The target is a probable serine/threonine kinase, gdt4, from the coral Paramuricea clavata; the sequence here may be just one domain. Its site is a mostly helical surface where hydrophobic side chains lie among charged ones.

Target: MECYGIDGRSITLAEAAETSMFTSERQWVDVLLACAKAISQIHTKGYINCDLKGDNIVINKVNKGFYPIVIDFGKMQKACEAKIKKLSTVEQEKYNKYHKHIAPEVVQGTHPPTKASDIYAFGLVISLICFYHKIENLRLIAVTCINGTPERRHTIDQIIDQLQSL

Starting binder: QNPLQQADGLNKEELVKFIEELLDKMFIEKKASEEDLEDLIKYLEKASEKYDELAVYLAFLKQNKDKAKKIARDAKKKADQ

Predicted starting complex, target first:
Amino acid sequence: MECYGIDGRSITLAEAAETSMFTSERQWVDVLLACAKAISQIHTKGYINCDLKGDNIVINKVNKGFYPIVIDFGKMQKACEAKIKKLSTVEQEKYNKYHKHIAPEVVQGTHPPTKASDIYAFGLVISLICFYHKIENLRLIAVTCINGTPERRHTIDQIIDQLQSL
Amino acid sequence: QNPLQQADGLNKEELVKFIEELLDKMFIEKKASEEDLEDLIKYLEKASEKYDELAVYLAFLKQNKDKAKKIARDAKKKADQ
């Protein structure tokens, strides 16, 4: 049974995660798969989003139940132009308190923003859905995204393969 | 009373389930205090060095720390009425 009672207006993924907007595990996995494909499109073109979080992902309800996903690209930049930003100890504490989706190596100043830092942020989006909807296999995928070593994180295409195999 | 004392001796699968129950108490049942939140964060910072699965919960909890604090304060305010 489709979820009736959700009006036809858009909602962020962060907001939707706390609702019964989708009643099946497959529907939630398909939303994450759509997000991953959007990220793959920008990564393939050499871009990084730099601000992935559930609040920046919008789900639109359309007739017949398909929900196109819009990701905010306001901080998007070319990966080759991204630079290490050295943060003071005070600035790092500020980032750790207020910008927790930003990968630790970026906050620590050991790496510039990269495709791998987008993967870290996406892993936190996956963990949000996993927690609220109890989809155990998503937790295993999120683990591959949040490795402290950015080179050991899966690529977006590996994550797409993982989501498709569920 | 420190509910994390029950974590001693649990294997990985039991520990993951126990942590999920604590997170449910915090975010779903809305029955955890701010002290419970801080204790869980401290525990996970140590335990996640051993088990990658707990690092996911640590990252989730830190990302949602302000929400958990608000939930705890609202619950305390209702109990004090």

The binder is an 81-residue miniprotein that meets the site with its second and fourth helices. All structures and binding outcomes here come from computation, and none is a measurement. Each mutant is built on and compared with the template, the best design so far. Substitutions are always in the binder.

## Mutant 1

Val16, in helix 2, grazes target Arg139, while Phe60, in helix 4, packs on target Leu128 and Phe131. What affinity change is expected from Val16 to Leu with Phe60 to Tyr?

Prediction: A large decrease. No reliable pose emerges. The new hydroxyl may be costly against hydrophobic partners, though the bulkier leucine could also be responsible.

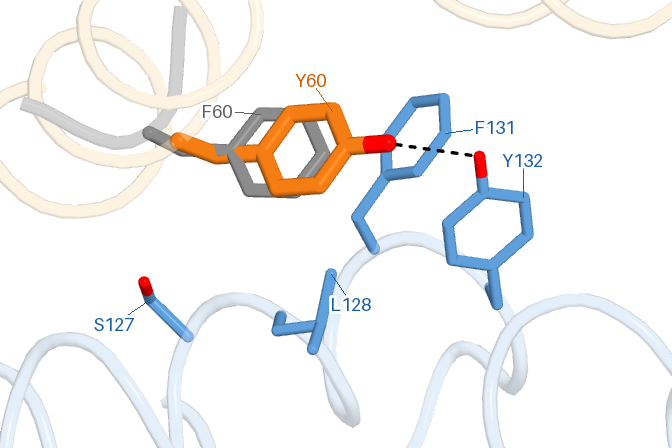
Phe60 to Tyr near target Leu128 and Phe131, with the old side chain gray, the new one orange and target residues blue. The close-ups each come from a single predicted structure, whose polar contacts are dashed; the text counts only contacts that most of the models share.

## Mutant 2

Asn2 sits in a loop, with no lasting target contact. Is binding lost with Asn2 to His?

Prediction: No, it is preserved. Histidine makes no lasting contact either, which probably explains the indifference. The template keeps Asn2.

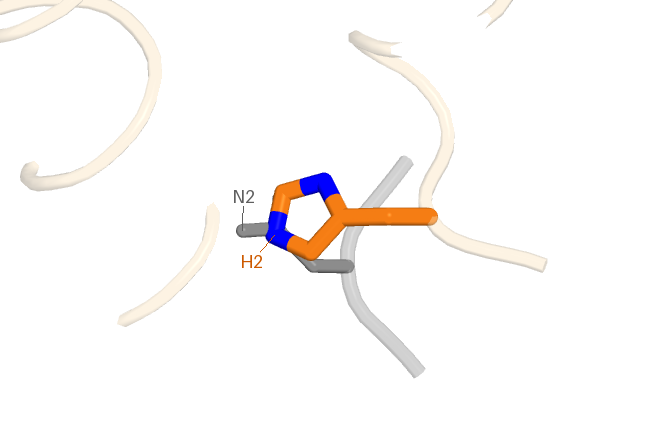
Asn2 to His, with no target residue close enough to draw.

## Mutant 3

Val56, in helix 4, nestles against target Ser127, Ala142, Val143 and Ile146. If Val56 to Ile were the only difference, would binding remain the same?

Prediction: No, it would decrease. Isoleucine keeps the same partners, and binder Glu53 gains a salt bridge to target Arg139, so the contacts do not explain the loss. The extra carbon may crowd a snug pocket.

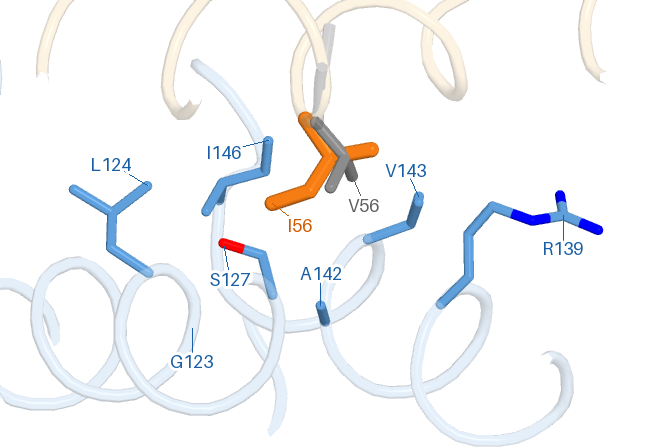
Val56 to Ile among target Ser127, Ala142, Val143 and Ile146.

## Mutant 4

In helix 4, Lys65 brushes target Lys100, and Lys67 forms a salt bridge with target Glu18. Would Lys65 to Tyr with Lys67 to Thr strengthen binding?

Prediction: No, it would weaken instead. Tyrosine still only brushes target Lys100, and threonine loses touch with the target. The missing charge pair is a plausible cause, though neither substitution is tried alone.

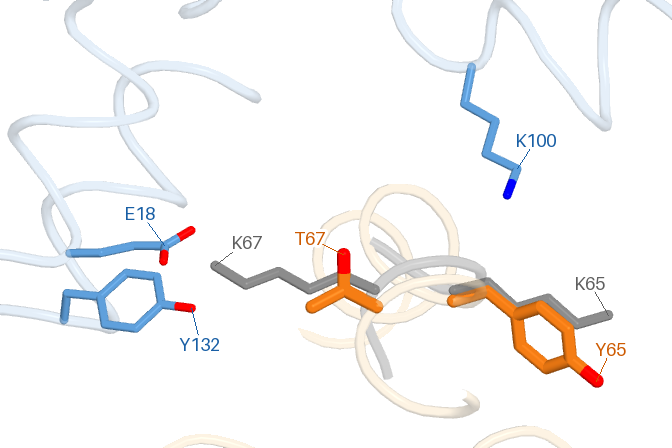
Lys65 to Tyr and Lys67 to Thr, with target Glu18 and Lys100.

## Mutant 5

Phe27, in helix 2, rests on target Phe131, and Val56 occupies its pocket. Is the version with Phe27 to Leu and Val56 to Tyr a better binder?

Prediction: No, it is far poorer. The model cannot place it confidently. Tyrosine may overfill the pocket, and leucine gives up an aromatic pairing; either could matter.

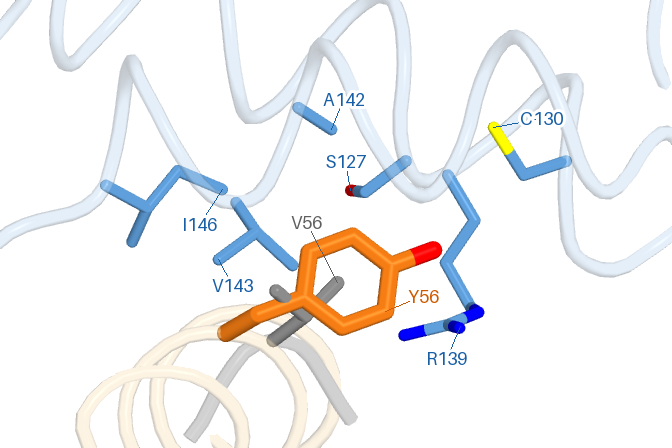
Val56 to Tyr near target Ser127, Ala142, Val143 and Ile146.

## Mutant 6

Ala59, in helix 4, lightly touches target Tyr120 and Leu124, and Lys67 pairs with target Glu18. How should affinity respond to Ala59 to Met with Lys67 to Leu?

Prediction: It falls sharply, with no dependable pose. Leucine cannot form the salt bridge, and methionine may need more room than is available.

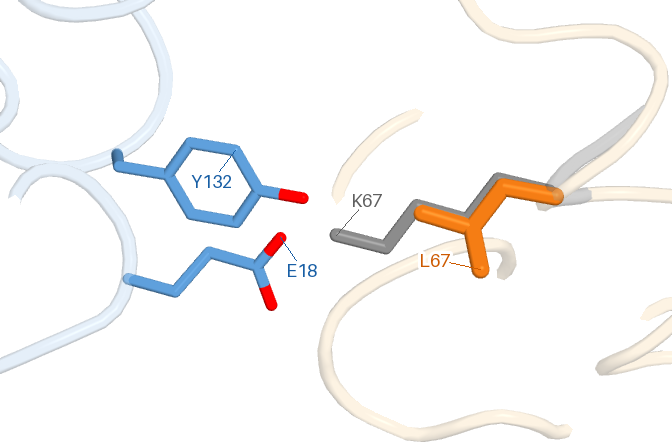
Lys67 to Leu, overlaid on the earlier design's pose, with target Glu18 and Tyr132.

## Mutant 7

Glu49, in helix 3, has no steady target partner, and Glu53, in helix 4, skims target Arg139 and Val143. Is binding lost with Glu49 to Lys and Glu53 to Asp?

Prediction: No, it is gained, and this becomes the template. Asp53 forms a salt bridge with target Arg139, while Lys49 stays out of contact. The shorter acid may position its charge better, but the two effects are not separated.

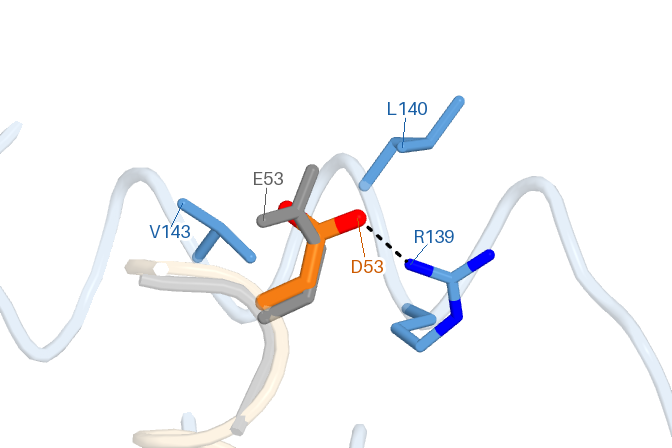
Glu53 to Asp beside target Arg139, Leu140 and Val143.

## Mutant 8

Glu20, in helix 2, now only grazes target Arg139, and Phe27 lies against target Phe131. With Glu20 to Lys and Phe27 to Asp, would binding stay the same?

Prediction: No, it would drop steeply. No convincing complex forms. Lysine near arginine invites repulsion, and aspartate replaces hydrophobic packing with a charge, so both may contribute.

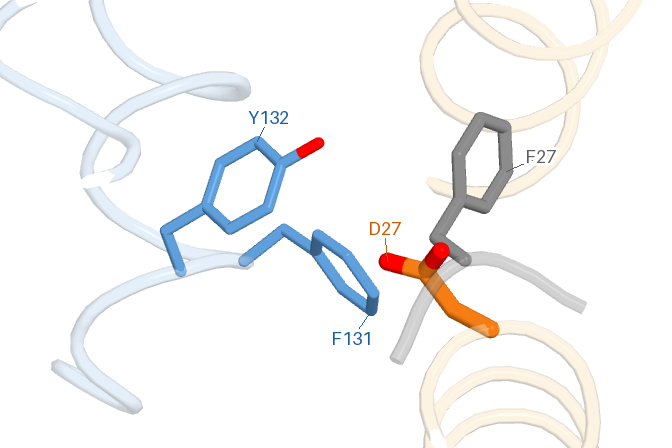
Phe27 to Asp, overlaid on the earlier design's pose, with target Phe131 and Tyr132.

## Mutant 9

Tyr57, in helix 4, packs on target Arg139. If the binder carried Tyr57 to Phe, would binding get stronger?

Prediction: Yes, and the template takes Phe57. The ring still packs on the arginine. Tyrosine's hydrogen bond to it in the starting design is already absent from the previous template, so removing the hydroxyl may spare the cost of burying an unpaired polar group.

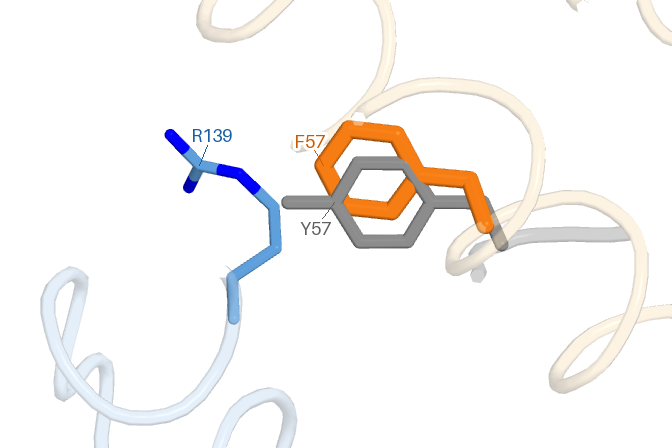
Tyr57 to Phe beside target Arg139.

## Mutant 10

Gln63, in helix 4, leans on target Leu124. Does Gln63 to Phe make a better binder?

Prediction: No, the two are on par, so Gln63 stays. The ring packs on target Lys100 and His101 instead, and binder Phe60 picks up target Ser127. The contacts gained may simply offset the one surrendered.

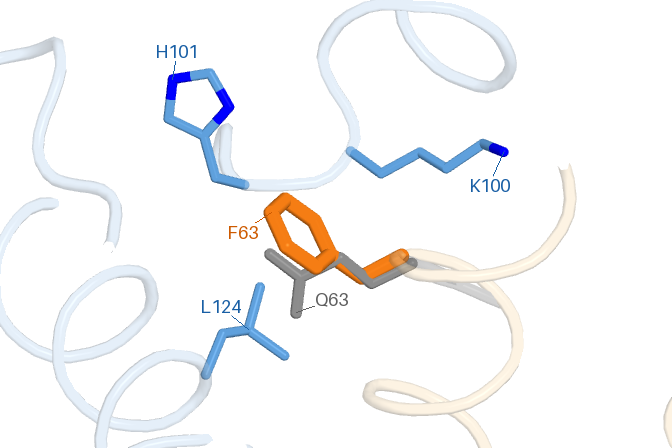
Gln63 to Phe with target Lys100, His101 and Leu124.

## Mutant 11

Asn2 remains out of contact, and Asp66, in helix 4, barely reaches target Lys97 and Tyr98. What affinity change is expected from Asn2 to His with Asp66 to Leu?

Prediction: An increase, and both enter the template. Leu66 packs on target Lys97 and Tyr98, while His2 finds no partner. Binder Gln63 gains packing on target Lys100, and binder Lys62 loses a backbone hydrogen bond to that residue as their positive charges come close. Since His2 alone was neutral earlier, leucine probably supplies the gain by covering the tyrosine ring and lysine's hydrocarbon stem.

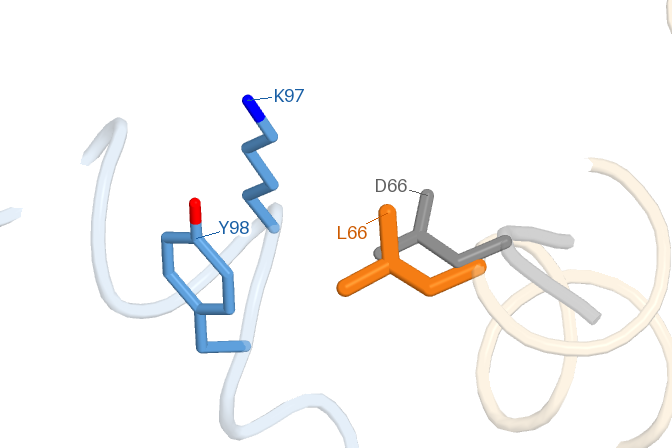
Asp66 to Leu beside target Lys97 and Tyr98.

## Mutant 12

Leu66 covers target Lys97 and Tyr98, and Lys67 pairs with target Glu18. Is binding lost with Leu66 to Asn and Lys67 to Asn?

Prediction: Yes, it declines greatly. Asn66 hardly touches those partners, and Asn67 has none. Losing both the packing and the salt bridge apparently outweighs any relief as binder Lys62's charge leaves target Lys100.

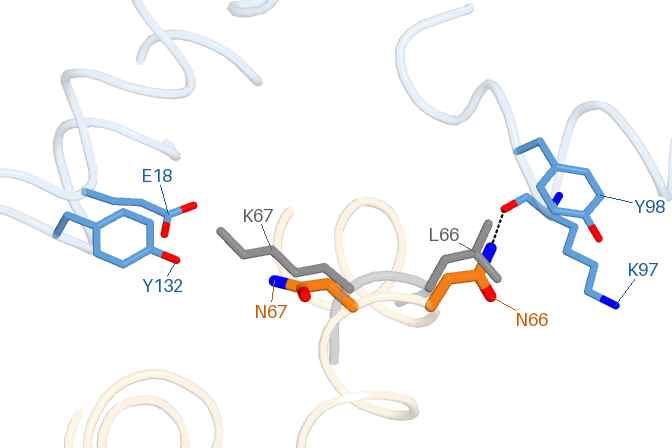
Leu66 to Asn and Lys67 to Asn, with target Glu18, Lys97 and Tyr98.

## Mutant 13

Val56 now contacts target Arg139, Ala142, Val143 and Ile146. If Val56 to Ile were the only change to this template, would binding remain the same?

Prediction: No, it would decrease. Isoleucine adds target Ser127 to its partners, but binder Asp52 loses its packing on target Val143. This again suggests that extra bulk disturbs the fit.

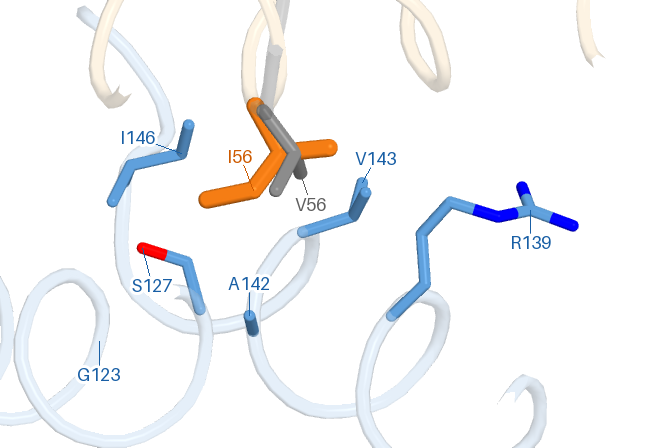
Val56 to Ile among target Ser127, Arg139, Ala142, Val143 and Ile146.

## Mutant 14

In helix 4, Asp52 packs on target Val143, and Asp53 both packs and forms a salt bridge with target Arg139. Would Asp52 to Pro with Asp53 to Trp strengthen binding?

Prediction: No, it would weaken greatly. Both new residues merely graze target Val143, the salt bridge disappears, and binder Lys62 comes away from target Lys100. The lost charge pair may be responsible, or proline may alter the helix.

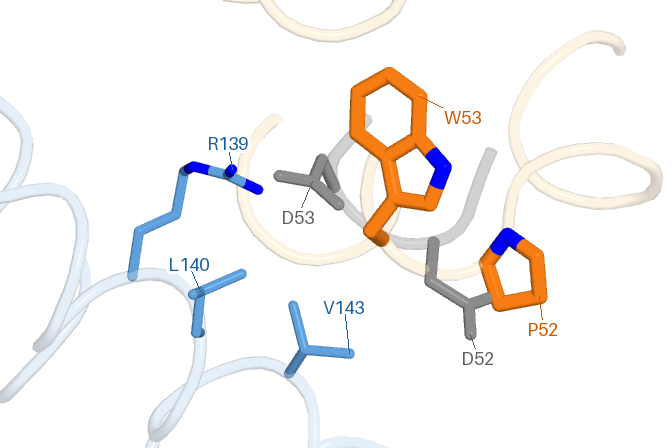
Asp52 to Pro and Asp53 to Trp, with target Arg139, Leu140 and Val143.

## Mutant 15

Lys62, in helix 4, packs on target Lys100, with their like charges close together. Is the Lys62 to Val version a better binder?

Prediction: No, it is much poorer, with no trustworthy pose. Any benefit from removing repulsion seems outweighed, perhaps because valine lacks lysine's reach and is less comfortable in a helix.

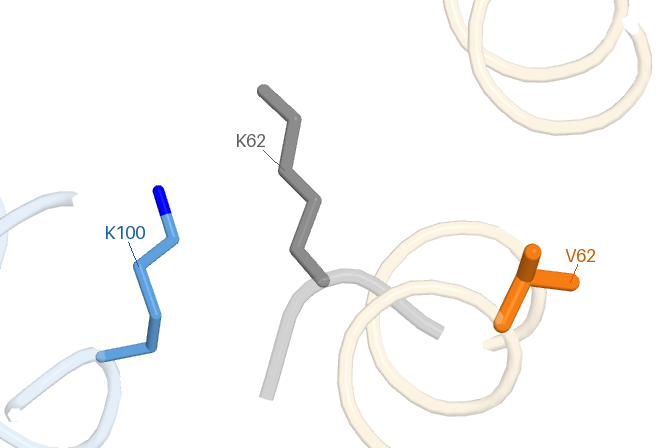
Lys62 to Val, overlaid on the earlier design's pose, with target Lys100.

## What the target wants

The best design is mutant 11, carrying His2, Lys49, Asp53, Phe57 and Leu66. It is predicted to bind far better than the starting design, with a confidently modelled interface.

Final binder: QHPLQQADGLNKEELVKFIEELLDKMFIEKKASEEDLEDLIKYLEKASKKYDDLAVFLAFLKQNKLKAKKIARDAKKKADQ

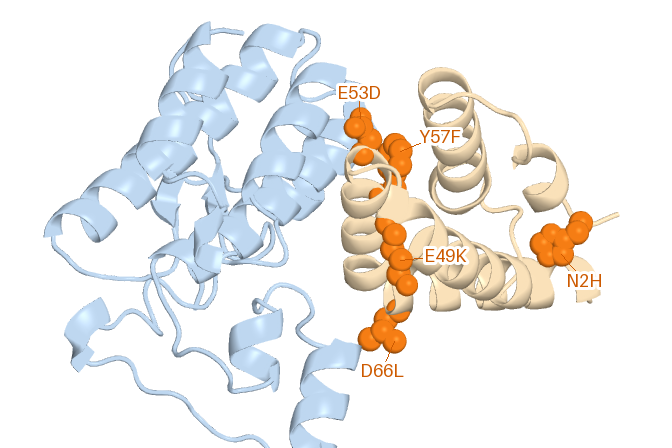
The final complex, with the target pale blue, the binder pale orange and side chains changed from the start as orange spheres.

The predictions favor a hydrophobic center, with binder Leu23, Phe27, Ile28 and Phe60 gathered on target Phe131. They prefer compact valine at binder position 56, a ring without a hydroxyl at 57 against target Arg139, and leucine at 66 against target Lys97 and Tyr98. Binder position 63 accepts glutamine or phenylalanine.

Around this center, the favored design matches charges: binder Glu20 and Asp53 with target Arg139, binder Asp24 with target Lys134, and binder Lys67 with target Glu18. It also keeps the long binder Lys62 against target Lys100.

The clearest things to avoid are extra bulk at binder position 56 and valine at 62. The predictions also discourage breaking the salt bridges or making the hydrophobic contacts more polar, though that evidence comes mainly from paired substitutions.